Researcher: The target is the 16S rRNA methyltransferase RsmD from Betaproteobacteria: MKTRTPKSFNATPVKPVAEKRHKGAGEVRIIGGEWRRTKLPVALKPGLRPTPDRVRETLFNWLGQSLLGWRCVDPFAGTGALGFEAASRGAAHVQVCELDPALVAQLSTQVNRLKATNVHVLRTDGVACLRQLSESSVDLIFIDPPFDGALFEPSLLAAGKAVKADGYVYLEAPLAWTDEQLEPMGLSLYRHLKAGAVHAHLLRRIA

The starting design is a 76-residue minibinder: DEELIKELFELAKKLFELEEEGNFEEFKKEFDKYIKVFEKVSDKDGEDYKILKEYLYYFYYYYRYKEFLQEQKEEQ

Predicted complex (target, then binder):
């Protein structure tokens, strides 16, 4: 049986690229809305890889540029690129969740700096964040979980219950999700883009 | 699936080598191939599938990190 990989494959969960984070911080900019061109700091470490600019541009084109009055949830916020973009474009309420206390502090600093009264930071697990949402209560949910992909199914299942009938779920993943895979979550594919390694999906609730 | 699993382990070995060499242009091509083969695997409950899925996400986040670094250089 040839199922066993060499030790090096199994022992290398996150490559040393993150060990160079001492070189300083990167940045990502808000593209549109009230805070356009504002830069958000990004720590150069494992798991912190913001949505590419062109993908974020495309997503908000699909959504119509303005999210005036929307309730949005970013359960795996990281640097907050998606959540702050939604807030900049007029969302009435954006819940950002993050488990890492340094990232929570960074998010809170940006809320204070931008006087973003429509952005609410909560230190919690992203799946727990989603599961606490009232059924059919959210206009837009961002699903970009970190790590090894174990969080996609539980996140999508929770998002499918929480999103409004006319709302959207954004999914960012290394594999294209099909309607067949999404159906158990109560979701269907509306828009899709492949950009580099990223498959960006805009999903709707099944009617 | 035995042939697909075997091919994926060969591709994973090459991807780890390309990462170590810093050859990101070839890494991107081989990652696309890895994805295409991975999508064909039907037995999603096997131990090998789980290992190869972990490798898939490792390569994915590496790829995204390298692209992010390129974006930072372009912003100069």
């Amino acid at each position: 049986m040839k199922t066993r990989t060499p030790k090096s494959f199994n022992a290398t969960p996150v490559k040393p690229v993150a060990e160079k984070r001492h070189k300083g911080a990167g940045e990502v900019r808000i593209i549109g809305g009230e805070w356009r061109r504002t830069k958000l700091p990004v720590a150069l470490k494992p798991g912190l890889r913001p949505t590419p600019d062109r993908v974020r541009e495309t997503l908000f084109n699909w959504l119509g540029q303005s999210l005036l009055g929307w309730r949005c949830v970013d359960p795996f916020a990281g640097t907050g690129a998606l959540g702050f973009e939604a807030a900049s474009r007029g969302a009435a309420h954006v819940q950002v969740c993050e488990l890492d206390p340094a990232l929570v502090a960074q998010l809170s600093t940006q809320v204070n700096r931008l006087k973003a009264t429509n952005v609410h930071v909560l230190r919690t697990d992203g799946v727990a964040c989603l599961r606490q949402l009232s059924e059919s209560s959210v206009d837009l949910i961002f699903i970009d979980p970190p790590f090894d992909g174990a969080l996609f199914e539980p996140s999508l299942l929770a998002a499918g219950k929480a999103v409004k009938a006319d709302g959207y779920v954004y999914l960012e993943a290394p594999l294209a999700w099909t309607d067949e895979q999404l159906e158990p979550m109560g979701l269907s594919l509306y828009r899709h883009l492949k950009a580099g390694a990223v498959h960006a999906h805009l999903l709707r609730r099944i009617a | 699936d035995e042939e697909l699993i075997k091919e994926l382990f060969e591709l994973a070995k090459k991807l780890f080598e390309l990462e170590e060499e810093g050859n990101f242009e070839e890494f991107k091509k081989e990652f696309d191939k890895y994805i295409k083969v991975f999508e064909k695997v039907s037995d999603k409950d096997g131990e090998d599938y789980k290992i190869l899925k972990e490798y898939l996400y490792y390569f994915y986040y590496y790829y995204r990190y390298k692209e992010f670094l390129q974006e930072q250089k372009e912003e100069q």

How does it sit?

Modeller: Every structure and binding change here comes from computation, not measurement. The binder's third helix makes most of the contacts, setting Tyr57, Tyr60, Tyr61, Tyr63, Arg64 and Phe68 largely against target loops. Its second helix lies against the target's Leu175 and Ala197. This is our initial working design.

Researcher: Does D32E, in the second helix, make the binder stick better?

Modeller: No, predicted binding is far worse. Asp32 only grazes the target's Lys194, while the longer glutamate forms a salt bridge with it, and the binder shifts. That new bridge doesn't explain the loss.

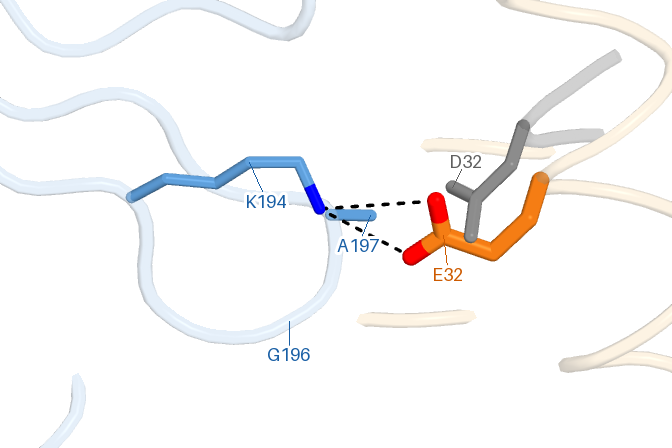
D32E near target Lys194, with the old side chain gray, the new one orange and target residues blue. In every panel, a dashed line is a polar contact in that particular model; the text goes by what most predictions agree on, which may be fewer bonds.

Researcher: Does binding rise with F16Q and R64E?

Modeller: No, it is predicted to fall sharply, with no reliable placement. Phe16 has no lasting contact, but Arg64 forms salt bridges with the target's Asp144 and Glu172 and hydrogen-bonds to its Arg49 backbone. A negative charge beside those acids is the likely problem, though the mutations aren't separated.

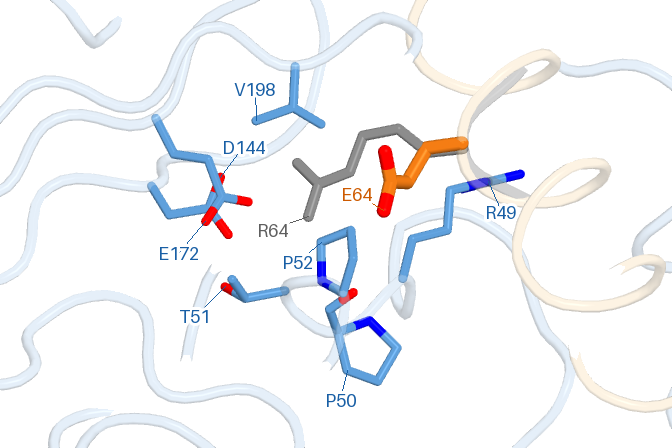
R64E laid onto the working design's pose, near target Arg49, Asp144 and Glu172.

Researcher: Would F38H with F68Y leave binding unaffected?

Modeller: No, modelled binding drops steeply. The more polar histidine loses Phe38's contact with the target's Leu175, while Tyr68 keeps those with target Val42, Leu44 and Pro50. The binder moves and Arg64 loses its Asp144 bridge, despite new backbone hydrogen bonds. Either mutation could be responsible.

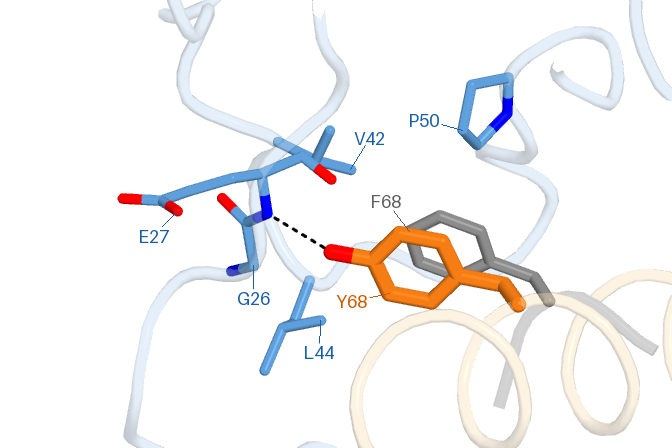
F68Y beside target Val42, Leu44 and Pro50.

Researcher: Are L56V and L69F bad news?

Modeller: Neither good nor bad, by prediction. Val56 still rests on the target's Pro174 and Leu175, and Phe69 on its Leu44, although Phe68 loses touch with that leucine. Both positions stay hydrophobic and seem to tolerate a size change. The working design stands.

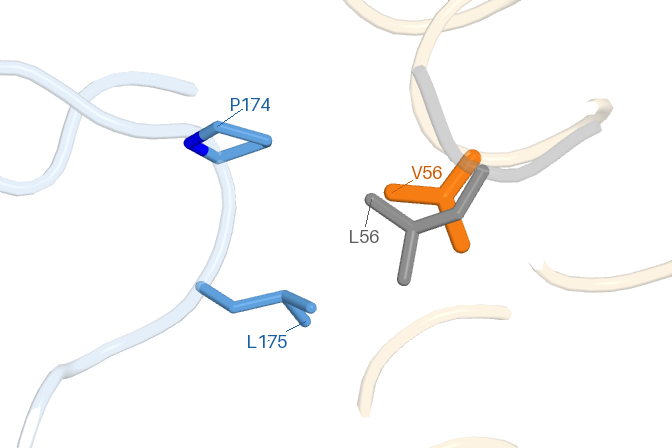
L56V beside target Pro174 and Leu175.

Researcher: Do Y58R and F68L improve the grip?

Modeller: No, expected binding is much worse, and the placement is uncertain. Tyr58 only brushes the target's Val14 and Lys15, whereas Phe68 covers the Val42, Leu44 and Pro50 patch. Leucine may be too small there, but the added arginine could also matter.

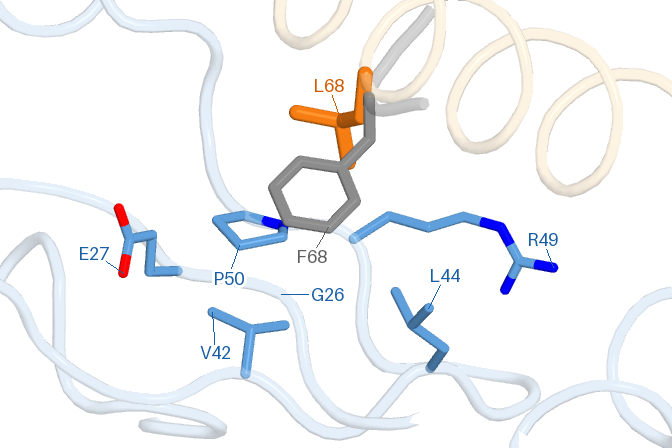
F68L laid onto the working design's pose, near target Val42, Leu44 and Pro50.

Researcher: Does binding go up after Y55M?

Modeller: No, the prediction stays flat. Tyr55 skims the target's Phe9 and Asn10, and the flexible methionine settles against its Pro6 instead. This contact near the target's N-terminus apparently adds little, and Tyr55 stays.

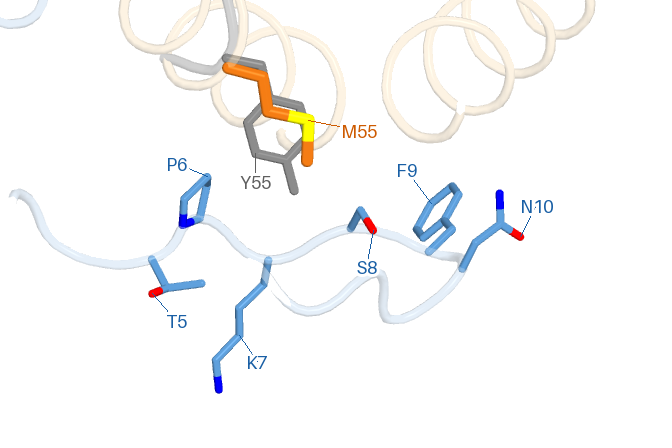
Y55M near target Pro6, Phe9 and Asn10.

Researcher: Is binding indifferent to Y57R and R64H?

Modeller: No, it is predicted to drop heavily, with no dependable pose. Tyr57's ring lies on target Asp148, Gly149, Phe152 and Pro174, a surface arginine may fit poorly. Histidine, short and mostly neutral, is unlikely to replace Arg64's salt bridges. Both could contribute.

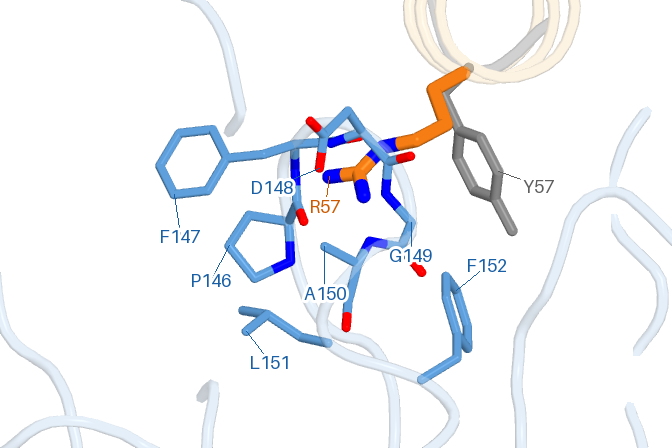
Y57R laid onto the working design's pose, near target Asp148, Gly149 and Phe152.

Researcher: Do Y63S and R64S spell trouble?

Modeller: Yes, a large predicted loss, again without a trustworthy pose. Tyr63 covers the target's Gly196 and Ala197, next to Arg64's charged contacts. Two small serines would plausibly give up both the packing and the charge pairing.

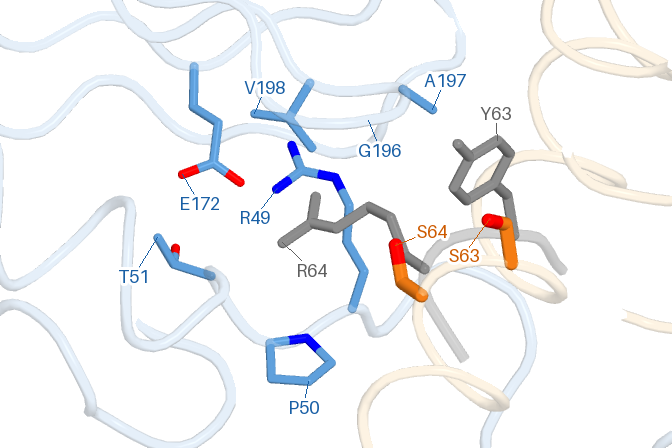
R64S and Y63S near target Arg49, Glu172, Gly196 and Ala197.

Researcher: Does the binder hold on better with Y57F and Y58H?

Modeller: No, computed binding stays roughly where it was. Phe57 keeps the tyrosine's contacts and adds the target's Phe147, suggesting that the hydroxyl is dispensable. His58 loses only a glancing contact. Neither is carried forward.

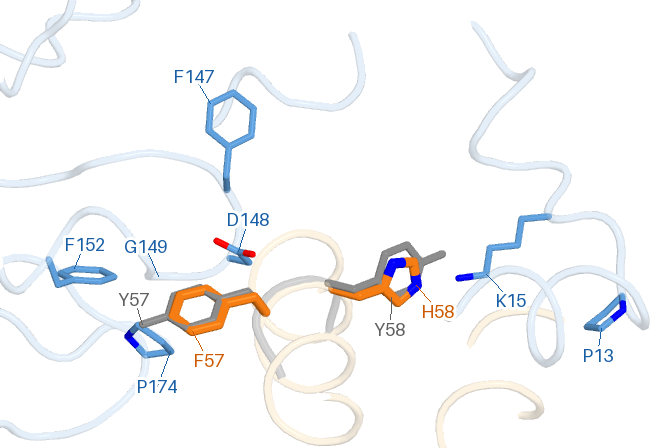
Y57F and Y58H near target Lys15, Phe147, Phe152 and Pro174.

Researcher: Do E20D and Y61M raise binding?

Modeller: No, it falls a long way in the model. Position 20 makes no lasting contact either way. Met61 still touches target Arg49 and Phe147, but loses Tyr61's packing on Pro146 and its hydrogen bonds, including those to the Pro145 and Phe147 backbone. Methionine has neither ring nor hydroxyl, making it the likelier cause.

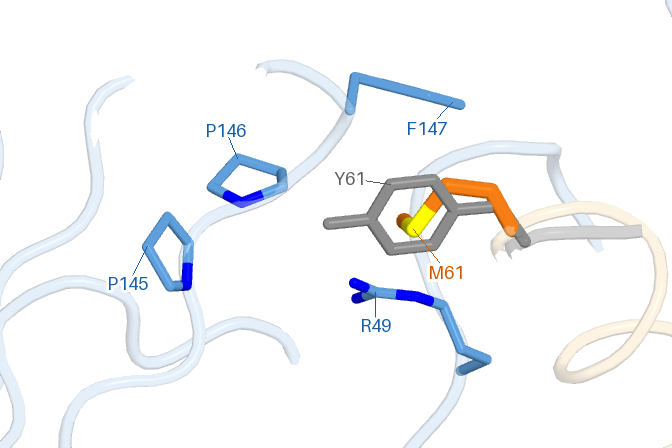
Y61M among target Arg49, Pro145, Pro146 and Phe147.

Researcher: Would I35W, R64D, F68Y and E71Y together leave things unchanged?

Modeller: No, predicted binding plunges and the pose is unresolved. Asp64 would bring a negative charge toward the target's acids, while tryptophan might crowd its Leu175, where Ile35 sits. Tyr68 adds a hydroxyl at a hydrophobic patch, and Tyr71 removes a like charge near target Asp53. Their effects can't be disentangled.

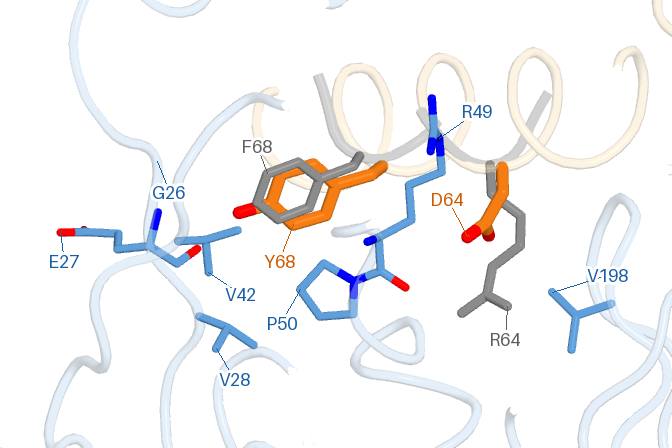
R64D and F68Y laid onto the working design's pose, near target Val42, Arg49 and Pro50.

Researcher: Are K13F and F68W harmful?

Modeller: Yes, severely so by prediction, with no convincing placement. Lys13, in the first helix, lies against the target's Phe9. Tryptophan may fit Phe68's site badly, but the change at 13 could also be responsible.

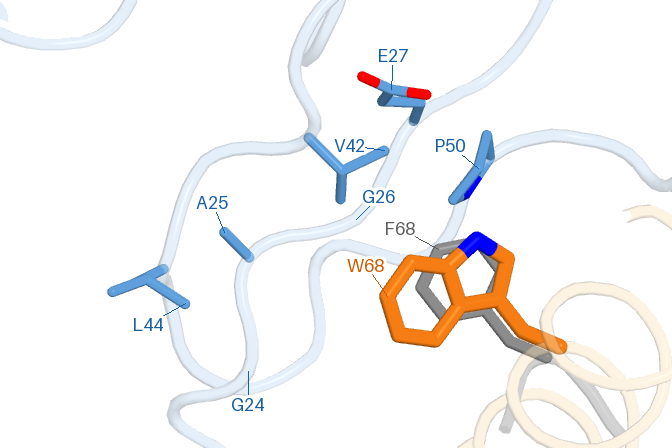
F68W near target Gly26, Val42, Leu44 and Pro50.

Researcher: Do I51L and E71R help it stick?

Modeller: No, modelled binding is far worse, and no pose is credible. Ile51 hardly reaches the target's Asn10. Glu71 sits near its Asp53, so a positive charge looks attractive on paper. The starting contacts don't explain this result.

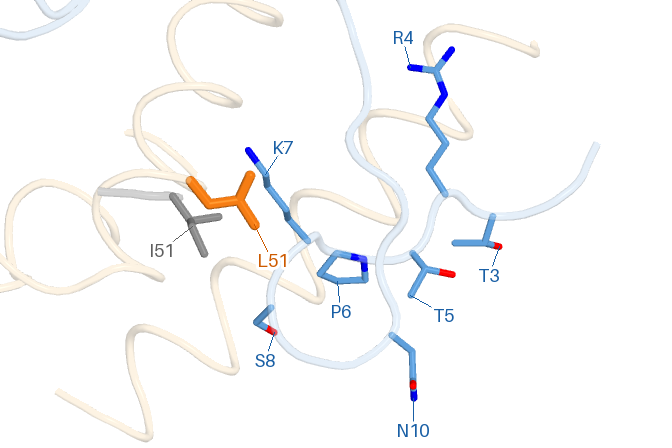
I51L near target Pro6 and Asn10.

Researcher: Does binding rise after F31Y?

Modeller: Yes, it is predicted to rise. The second-helix ring still rests on the target's Ala197, and elsewhere Tyr65 gains a hydrogen bond to target His22. The new hydroxyl has no evident partner, so the benefit may be indirect. This mutant becomes the working design.

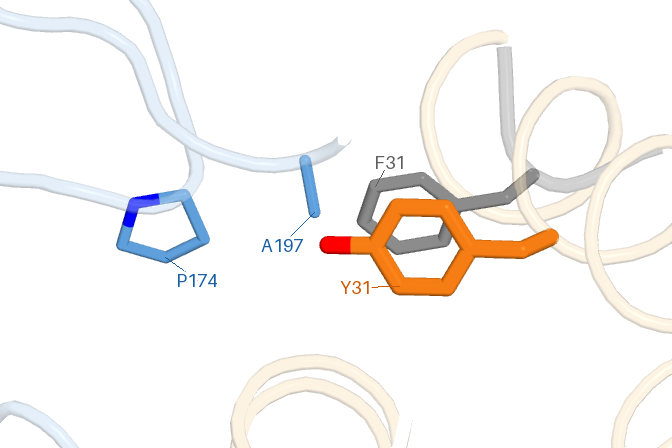
F31Y near target Pro174 and Ala197.

Researcher: Would Y62I and F68S make no difference?

Modeller: No, expected binding drops sharply. Position 62 stays off the interface, but serine loses all of Phe68's packing, which now includes target Gly26, Glu27 and Val28. The binder shifts, and Tyr61 and Gln72 each lose a hydrogen bond to the target's backbone. The ring probably anchors this end of the helix.

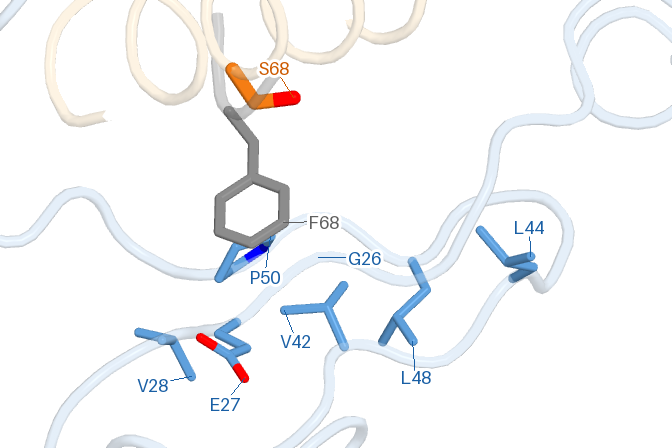
F68S near target Gly26, Val28, Val42, Leu44 and Pro50.

Researcher: Are I51L and Y65E bad news?

Modeller: No, the prediction is good news. Position 51 has no lasting contact. Glu65 gives up Tyr65's hydrogen bond to target His22 and packing on His22 and Leu44, only brushing Arg21 and His22. Tyr61 gains contact with target Gly47, and Arg64 trades its Asp144 bridge for a hydrogen bond to the Pro50 backbone.

An acid may suit the target's basic residues nearby, though neither mutation is isolated. Both join the working design. Leu51's presence here also casts suspicion on E71R in the earlier pair.

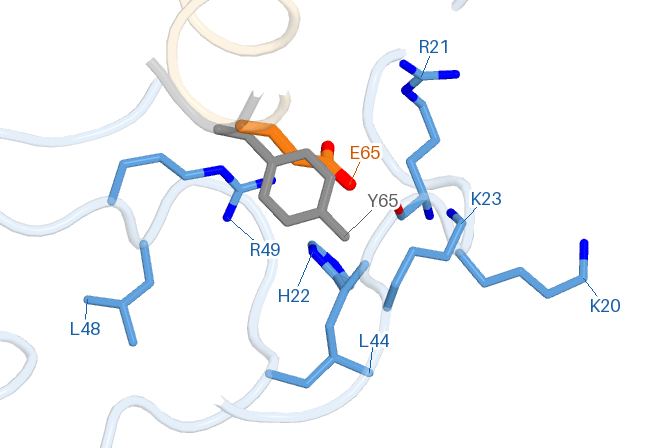
Y65E near target Arg21, His22, Leu44 and Arg49.

Researcher: Do K6R, I35A, E39Q and Y49A make it stick better?

Modeller: Yes, predicted binding improves. Gln39 keeps its contact with the target's Leu175 and adds a hydrogen bond to the Ala176 backbone, which an amide can donate and a charged glutamate cannot. Ala35 mostly withdraws from Leu175, Arg6 loses Lys6's contact with target Phe9, and position 49 stays clear. Glu71 also no longer lies close to target Asp53. The new bond may help, but credit belongs to the group, and all four are kept.

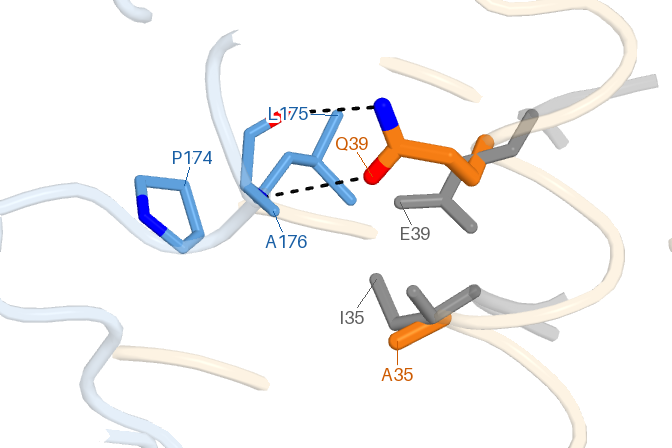
E39Q and I35A beside target Pro174, Leu175 and Ala176.

Researcher: Does binding rise with F16V, E54F, Y55L and F68S?

Modeller: No, computed binding falls steeply. The first three positions make no lasting contact before or after. Ser68 abandons the hydrophobic patch and merely grazes the target's Arg49, the binder moves, and Gln72 loses target Gly26 and Glu27. This echoes the earlier Ser68 mutant, pointing again to the missing ring.

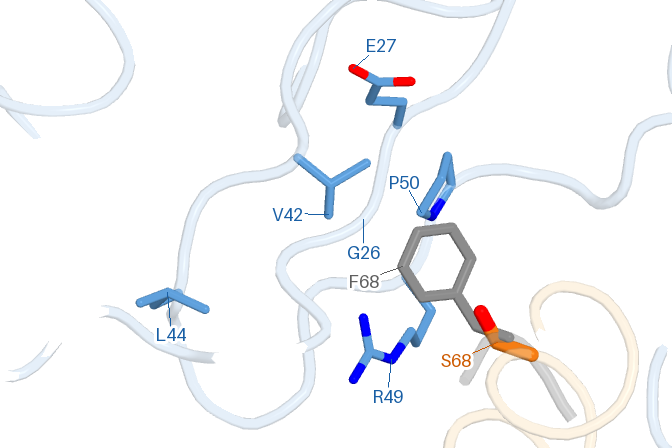
F68S near target Gly26, Val42, Leu44, Arg49 and Pro50.

Researcher: Which design comes out best overall?

Modeller: The one carrying K6R, F31Y, I35A, E39Q, Y49A, I51L and Y65E: DEELIRELFELAKKLFELEEEGNFEEFKKEYDKYAKVFQKVSDKDGEDAKLLKEYLYYFYYYYREKEFLQEQKEEQ

Its predicted binding is far better than the start's, and its modelled interface is confident. Glu65 now forms a salt bridge with the target's Arg49, and the unchanged Asp32 with its Lys194.

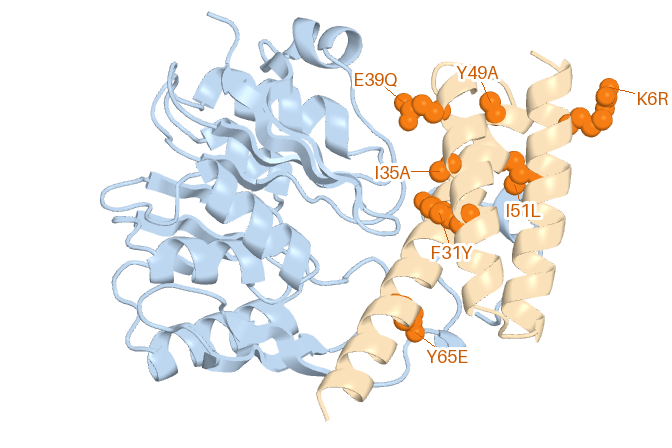
The final complex, with the target pale blue, the binder pale orange and side chains that differ from the start as orange spheres.

Researcher: What does this target want from a binder?

Modeller: The predictions favor an aromatic third helix around Arg64, which pairs with the target's Glu172 and bonds to its Arg49 and Pro50 backbone. They favor Phe68 on the target's Val42, Leu44 and Pro50, Tyr61 bonded to its Phe147 backbone, and tyrosine or phenylalanine at 57. Tyr60 and Tyr63 cover the target's surface around Ala197, and Phe38 and a hydrophobic residue at 56 meet its Leu175. Tyr31 is favored on its own, and Gln39 and Glu65 within their groups.

The predictions argue against lengthening Asp32 to glutamate and against replacing Arg64, Phe68 or Tyr61, although those three only ever change alongside other mutations. They also caution against judging a design by one new salt bridge, since the whole pose can shift with it.